Minibinder variants against a DNA packaging protein

The binder covers a mostly helical surface of its target, a DNA packaging protein. Aromatic and aliphatic side chains lie there among glutamines and a proline, next to a more polar stretch that carries an arginine and several aspartates. The binder is a 63-residue miniprotein that meets this surface with its first and third helices.

Target sequence: MSISSLKTTVTDEELTSVRNFCKLDEGVEDELLRVWLLAARRNVMGEVGEQIDDFYDDNPVFQQAVWIEVFNHFNNRTTTSTAFLSYNRIERDDINSLKDDYRYALEQQQLKEATNDGA

Starting binder sequence: SKSEFMERLIVINEIYKDPGNKEKIKEAMKRAKELLAKTTEEFQRAVLQHTLKRIERAYAPLQ

Every structure and binding outcome described here is computed, and none has been measured. Each variant is made from the parent, meaning the best design so far, and is compared with it. Mutations always refer to the binder.

Variant 1. R57H, in helix 3, is expected to hurt binding. In the parent, R57 forms a salt bridge with the target's D101. Histidine is shorter and mostly uncharged, so it probably cannot keep that pairing, although the variant has no reliably modelled complex in which to check. The starting design remains the parent.

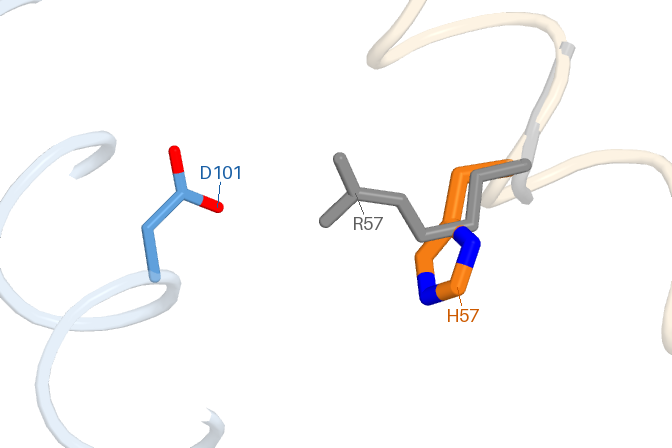
R57H beside target D101, with the variant laid onto the parent's pose, the old side chain in gray, the new one in orange and the target residue in blue. Each close-up shows one of several predicted models, with close polar atoms joined by dashes; the text goes by what most predictions agree on, which may be fewer bonds.

Variant 2. V47H and R54T together are expected to hurt. The parent's V47 rests against target P60 and Q64, while its R54 hydrogen-bonds to target S97 and pairs with the acidic D100 and D101. The variant cannot be placed on the target with confidence. Threonine gives up arginine's charge and reach, and histidine brings a polar ring to a packing position, so either mutation could be responsible.

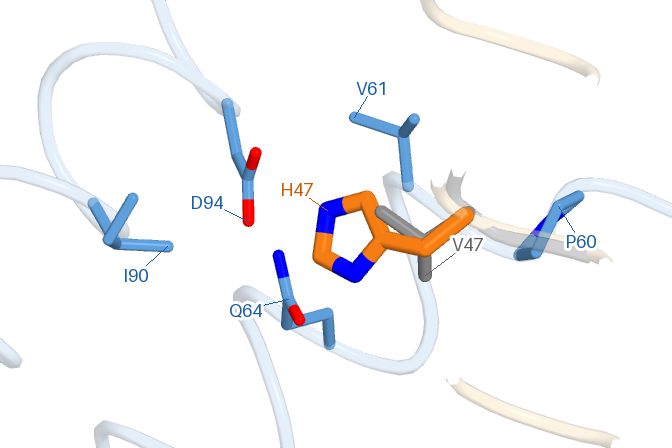
V47H, overlaid on the parent's pose, among target P60, V61, Q64, I90 and D94.

Variant 3. Combining L9E in helix 1 with A46M in helix 3 is expected to hurt. Binder L9 normally lies against target I90, and binder A46 against target P60. With both changed, the binding mode becomes uncertain. A charge next to isoleucine and a long side chain in alanine's place are both plausible liabilities, and this pair does not separate them.

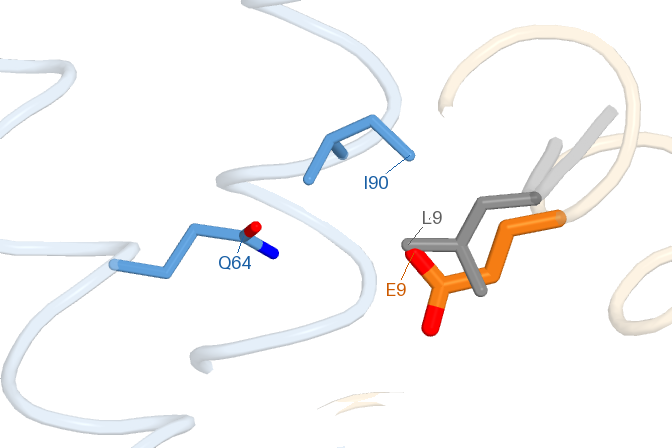
L9E with target Q64 and I90.

Variant 4. R54V on its own is expected to hurt. Valine can supply neither the arginine's hydrogen bond to target S97 nor its salt bridges to D100 and D101, and no dependable pose emerges. This acidic stretch seems to suit a long, positively charged side chain. The loss of R54 may therefore explain at least part of variant 2.

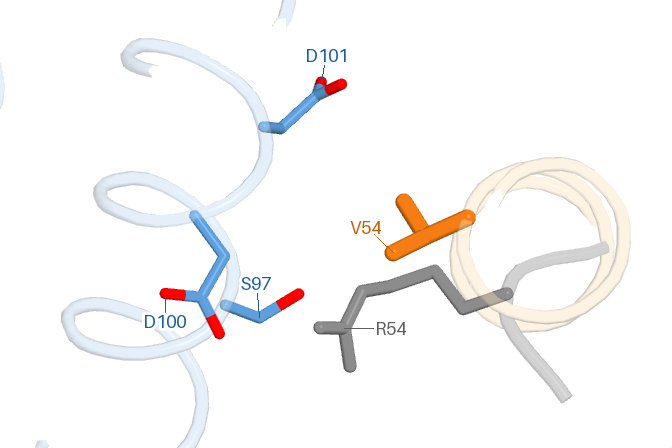
R54V facing target S97, D100 and D101.

Variant 5. The pair I10W and F43I is expected to hurt. In the parent, I10 sits against target S86, R89 and I90, and F43 spreads its ring across target F21, Q63, Q64 and W67. Tryptophan may crowd the first site and isoleucine may underfill the second, but the modelled complex is too uncertain to show either effect.

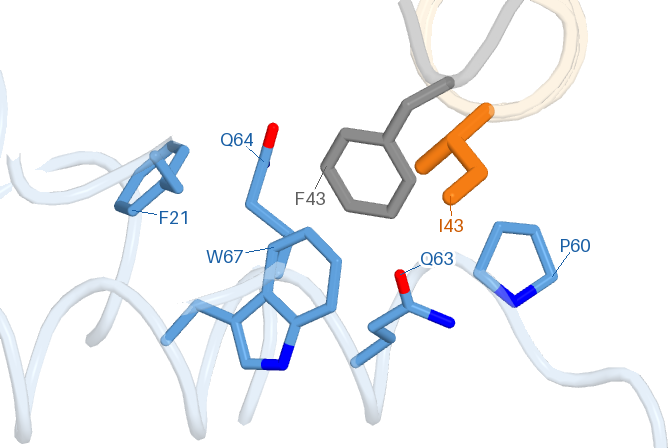
F43I near target F21, P60, Q63, Q64 and W67.

Variant 6. F43I, now without the change at position 10, is expected to hurt. It is enough by itself to leave the binder without a trustworthy pose. A smaller, branched side chain probably cannot replace the broad face that phenylalanine offers to target W67 and its neighbours. This could account for variant 5, though it does not show that I10W is harmless.

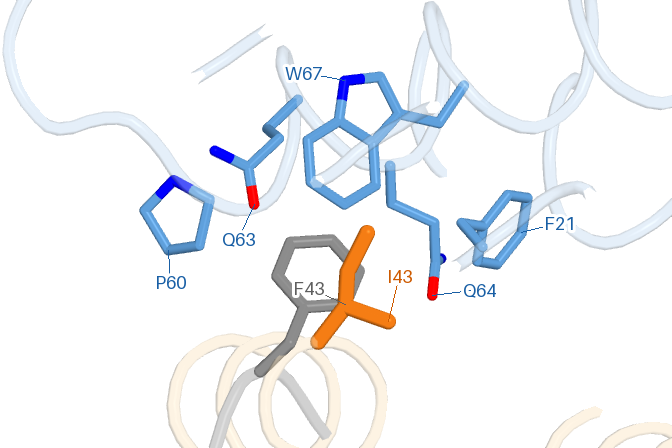
F43I as a single mutation, with target F21, P60, Q63, Q64 and W67.

Variant 7. M6F, in helix 1, is expected to help greatly. The methionine touches target F21, Y87 and I90. Phenylalanine keeps Y87 and I90, gives up F21 in this model, and reaches Q64, I68 and S86, which suggests that a rigid ring fills this largely hydrophobic site more completely. Elsewhere, binder E14 stops packing against target R89, and binder K17 comes close to that same positive charge. The better fit apparently outweighs these drawbacks, and M6F is carried forward.

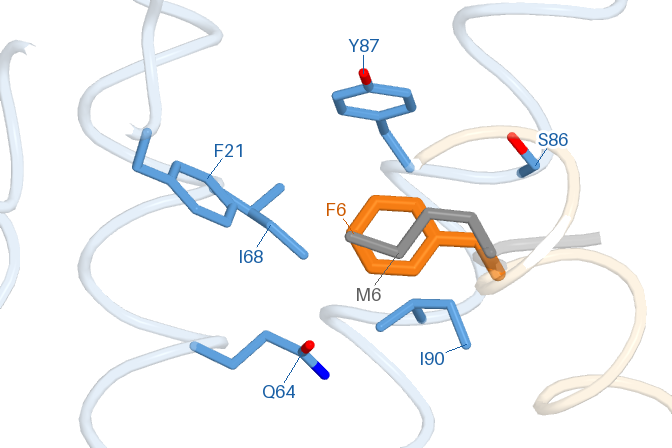
M6F among target F21, Q64, I68, S86, Y87 and I90.

Variant 8. On the M6F parent, H50Q is expected to hurt. Glutamine retains the histidine's packing against target P60 and V61 and adds hydrogen bonds to N59, D101 and the backbone of V61. However, binder F6 loses touch with target S86, and binder R54 loses its salt bridge to target D100. Those losses may outweigh the new hydrogen bonds, which often bring little net benefit because they replace bonds to water. The parent keeps H50.

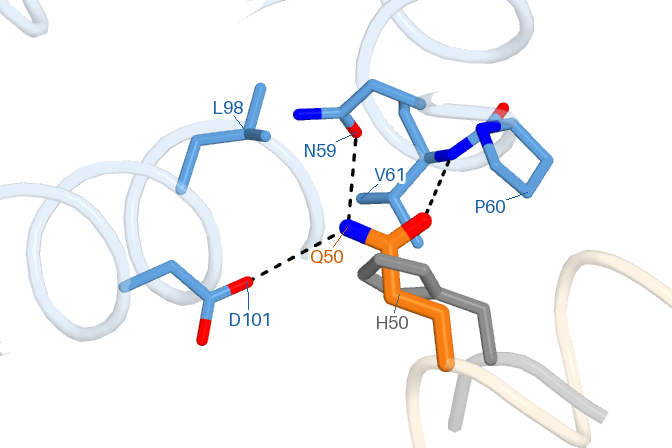
H50Q with target N59, P60, V61, L98 and D101.

Variant 9. Q49K is expected to make little difference. Neither glutamine nor lysine at this helix 3 position holds a lasting contact with the target, so the added charge has no evident partner there. Binder E14 regains its packing against target R89 without apparent benefit, and the mutation is not kept.

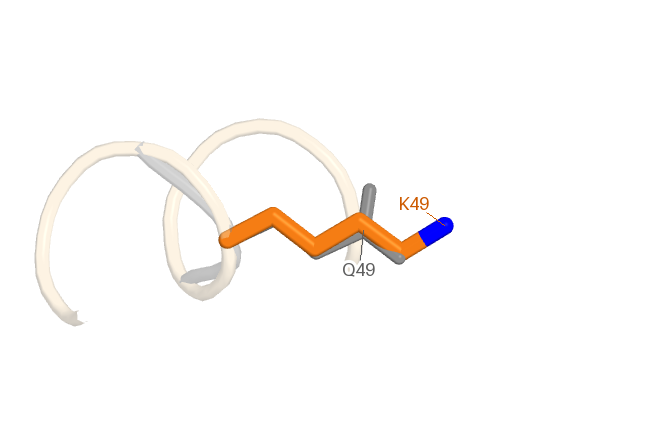
Q49K, with no target residue near enough to be drawn.

Variant 10. K2Q, at the start of helix 1, is expected to help. Like the lysine, glutamine hydrogen-bonds to the backbone of target F21 and lies against F21 and Y87. It also forms a hydrogen bond to target Y87. An amide can both donate and accept hydrogen bonds, and gaining this one while preserving the existing contacts may explain the improvement. The parent now carries K2Q and M6F.

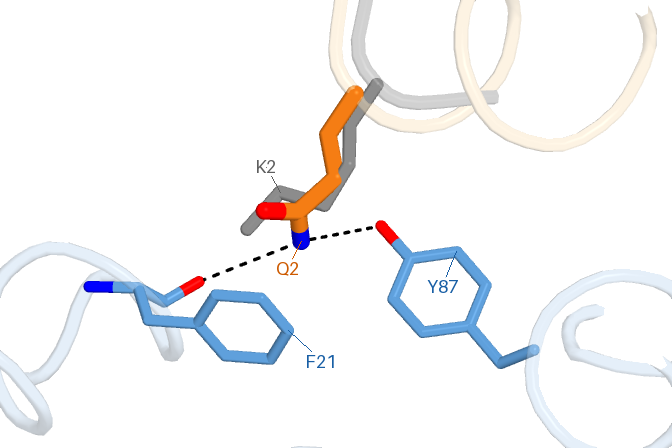
K2Q beside target F21 and Y87.

Variant 11. F43T with H50M is expected to hurt badly. The parent's F43 contacts target F21, P60, Q63, Q64 and W67, and its H50 covers target P60 and V61. The prediction yields no convincing arrangement for the variant. Given variant 6, removing the phenylalanine ring is a likely contributor, but the methionine's share is unknown.

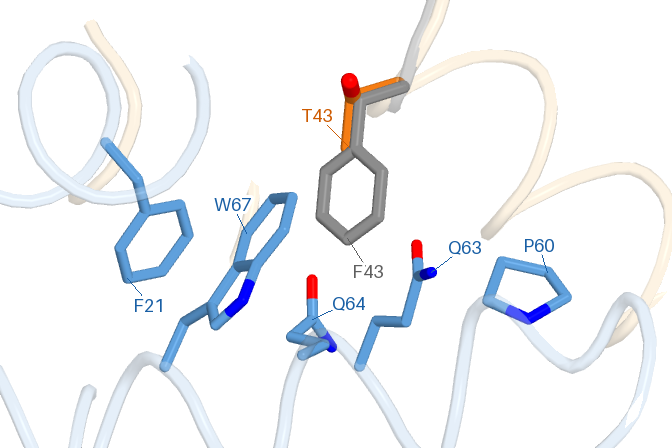
F43T, superimposed on the parent's pose, with target F21, P60, Q63, Q64 and W67.

Variant 12. A46I is expected to hurt severely. The parent's alanine sits against target P60, and with isoleucine there the binder's placement is no longer reliable. Helix 3 probably passes too close to the proline to accommodate a bulky, branched side chain. That reading also fits A46M in variant 3, although that mutation did not come alone.

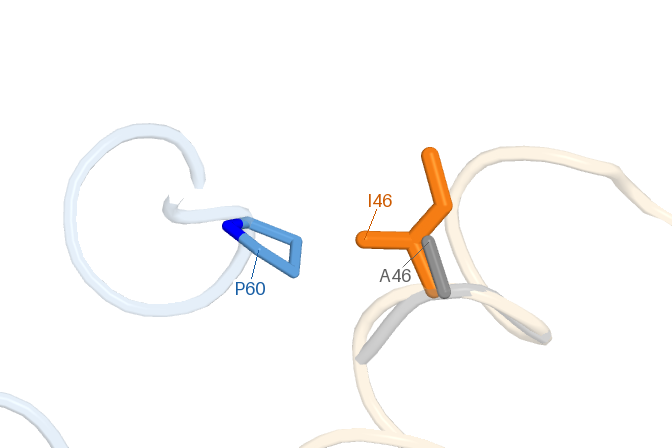
A46I next to target P60, with the variant laid onto the parent's pose.

Variant 13. V47F is expected to leave binding about the same. Phenylalanine keeps the valine's contacts with target P60 and Q64 and extends to V61 and D94, while binder R57 gains packing against target Y104. Meanwhile, binder Q2 loses its hydrogen bonds to target Y87 and the F21 backbone, along with its packing against Y87. Gains on helix 3 appear to be offset by losses on helix 1, and the parent keeps V47.

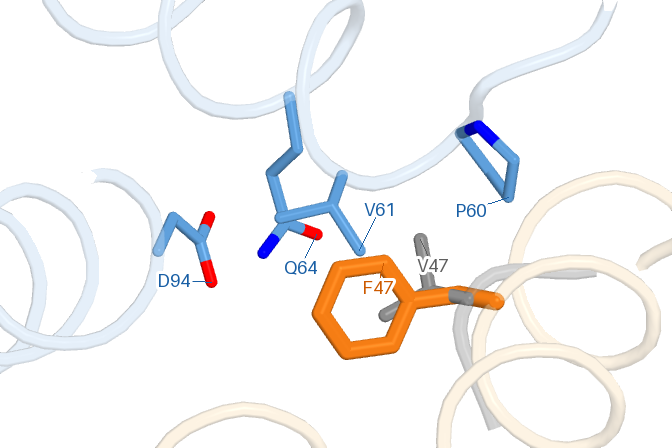
V47F among target P60, V61, Q64 and D94.

Variant 14. Q2W is expected to hurt a great deal. Tryptophan stays against target F21 and reaches W67, but it gives up the glutamine's hydrogen bond to the F21 backbone and all contact with Y87. Binder F43 also parts from target F21. The large ring may disturb neighbouring packing while removing polar contacts that a slender side chain can make, so Q2 stays.

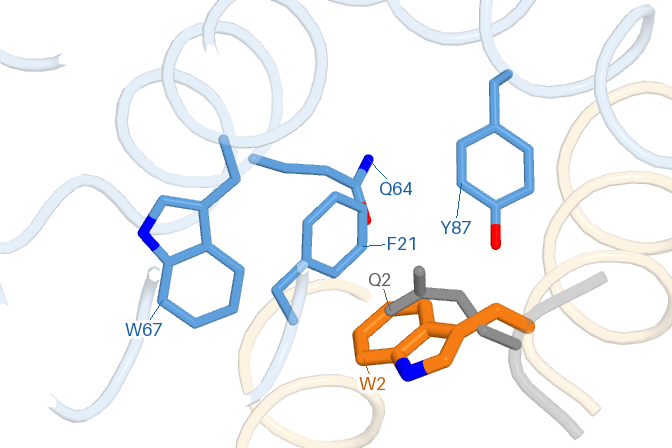
Q2W with target F21, Q64, W67 and Y87.

Variant 15. H50Q together with A58I is expected to help. Binder Q50 hydrogen-bonds to target N59 and the V61 backbone, and it packs against V61 but no longer P60. Position 58 makes no persistent target contact as either alanine or isoleucine. Binder R57 settles against target Y104, while binder R54 loses its hydrogen bond to target S97. H50Q was unfavorable in variant 8, but that design lacked both A58I and K2Q, so the reversal cannot be assigned to a single mutation, and the contacts do not clearly explain it. Both mutations join the parent.

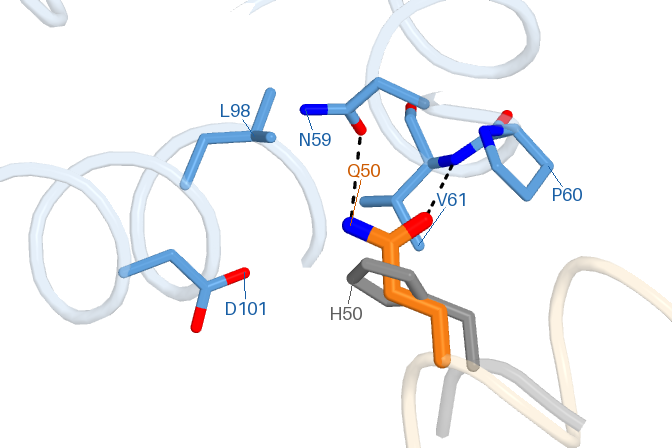
H50Q near target N59, P60, V61, L98 and D101.

Variant 16. On this parent, F43I is expected to hurt. The phenylalanine lies across target P60, Q63, Q64 and W67, whereas isoleucine only grazes Q63. Binder Q2 also loses its hydrogen bond to target Y87. This supports the inference from variant 6 that isoleucine cannot span the site, and F43 is retained.

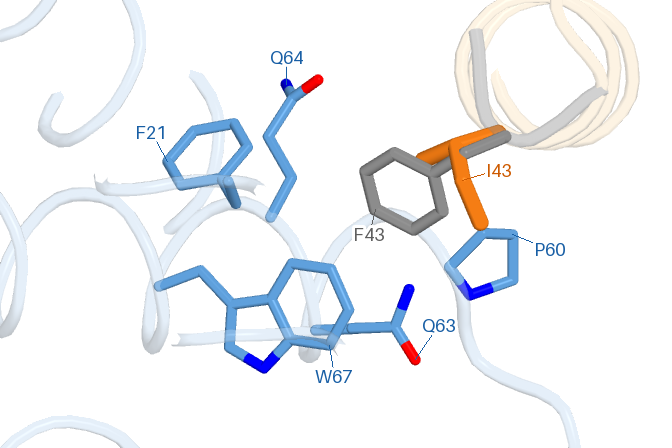
F43I alongside target F21, P60, Q63, Q64 and W67.

The best design overall is variant 15, which carries K2Q, M6F, H50Q and A58I. It is predicted to bind far better than the starting design, and its interface is modelled with confidence.

Final binder sequence: SQSEFFERLIVINEIYKDPGNKEKIKEAMKRAKELLAKTTEEFQRAVLQQTLKRIERIYAPLQ

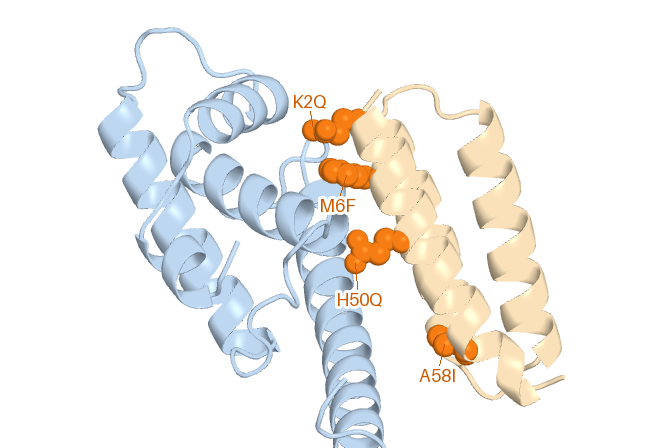
The whole final complex, with the target in pale blue, the binder in pale orange and the side chains that differ from the start as orange spheres.

Against this target, the predictions favor an interface built around phenylalanines at binder positions 6 and 43. In the final model, F6 fills the site lined by target F21, Q64, I68, Y87 and I90, and F43 covers target P60, Q63, Q64 and W67. Binder L9 and I10 add aliphatic packing against target I90, though neither is varied alone. Position 46 appears to need a small side chain opposite target P60, while position 47 accepts valine or phenylalanine about equally.

Around that core, the predictions favor glutamine at position 2, within hydrogen-bonding reach of target Y87, and arginines at 54 and 57 facing target D101. Glutamine at 50 is favored only in the design that also has Q2 and I58. The changes they disfavor are a smaller, branched residue at 43, added bulk at 46, tryptophan at 2, and shorter, uncharged replacements for either arginine.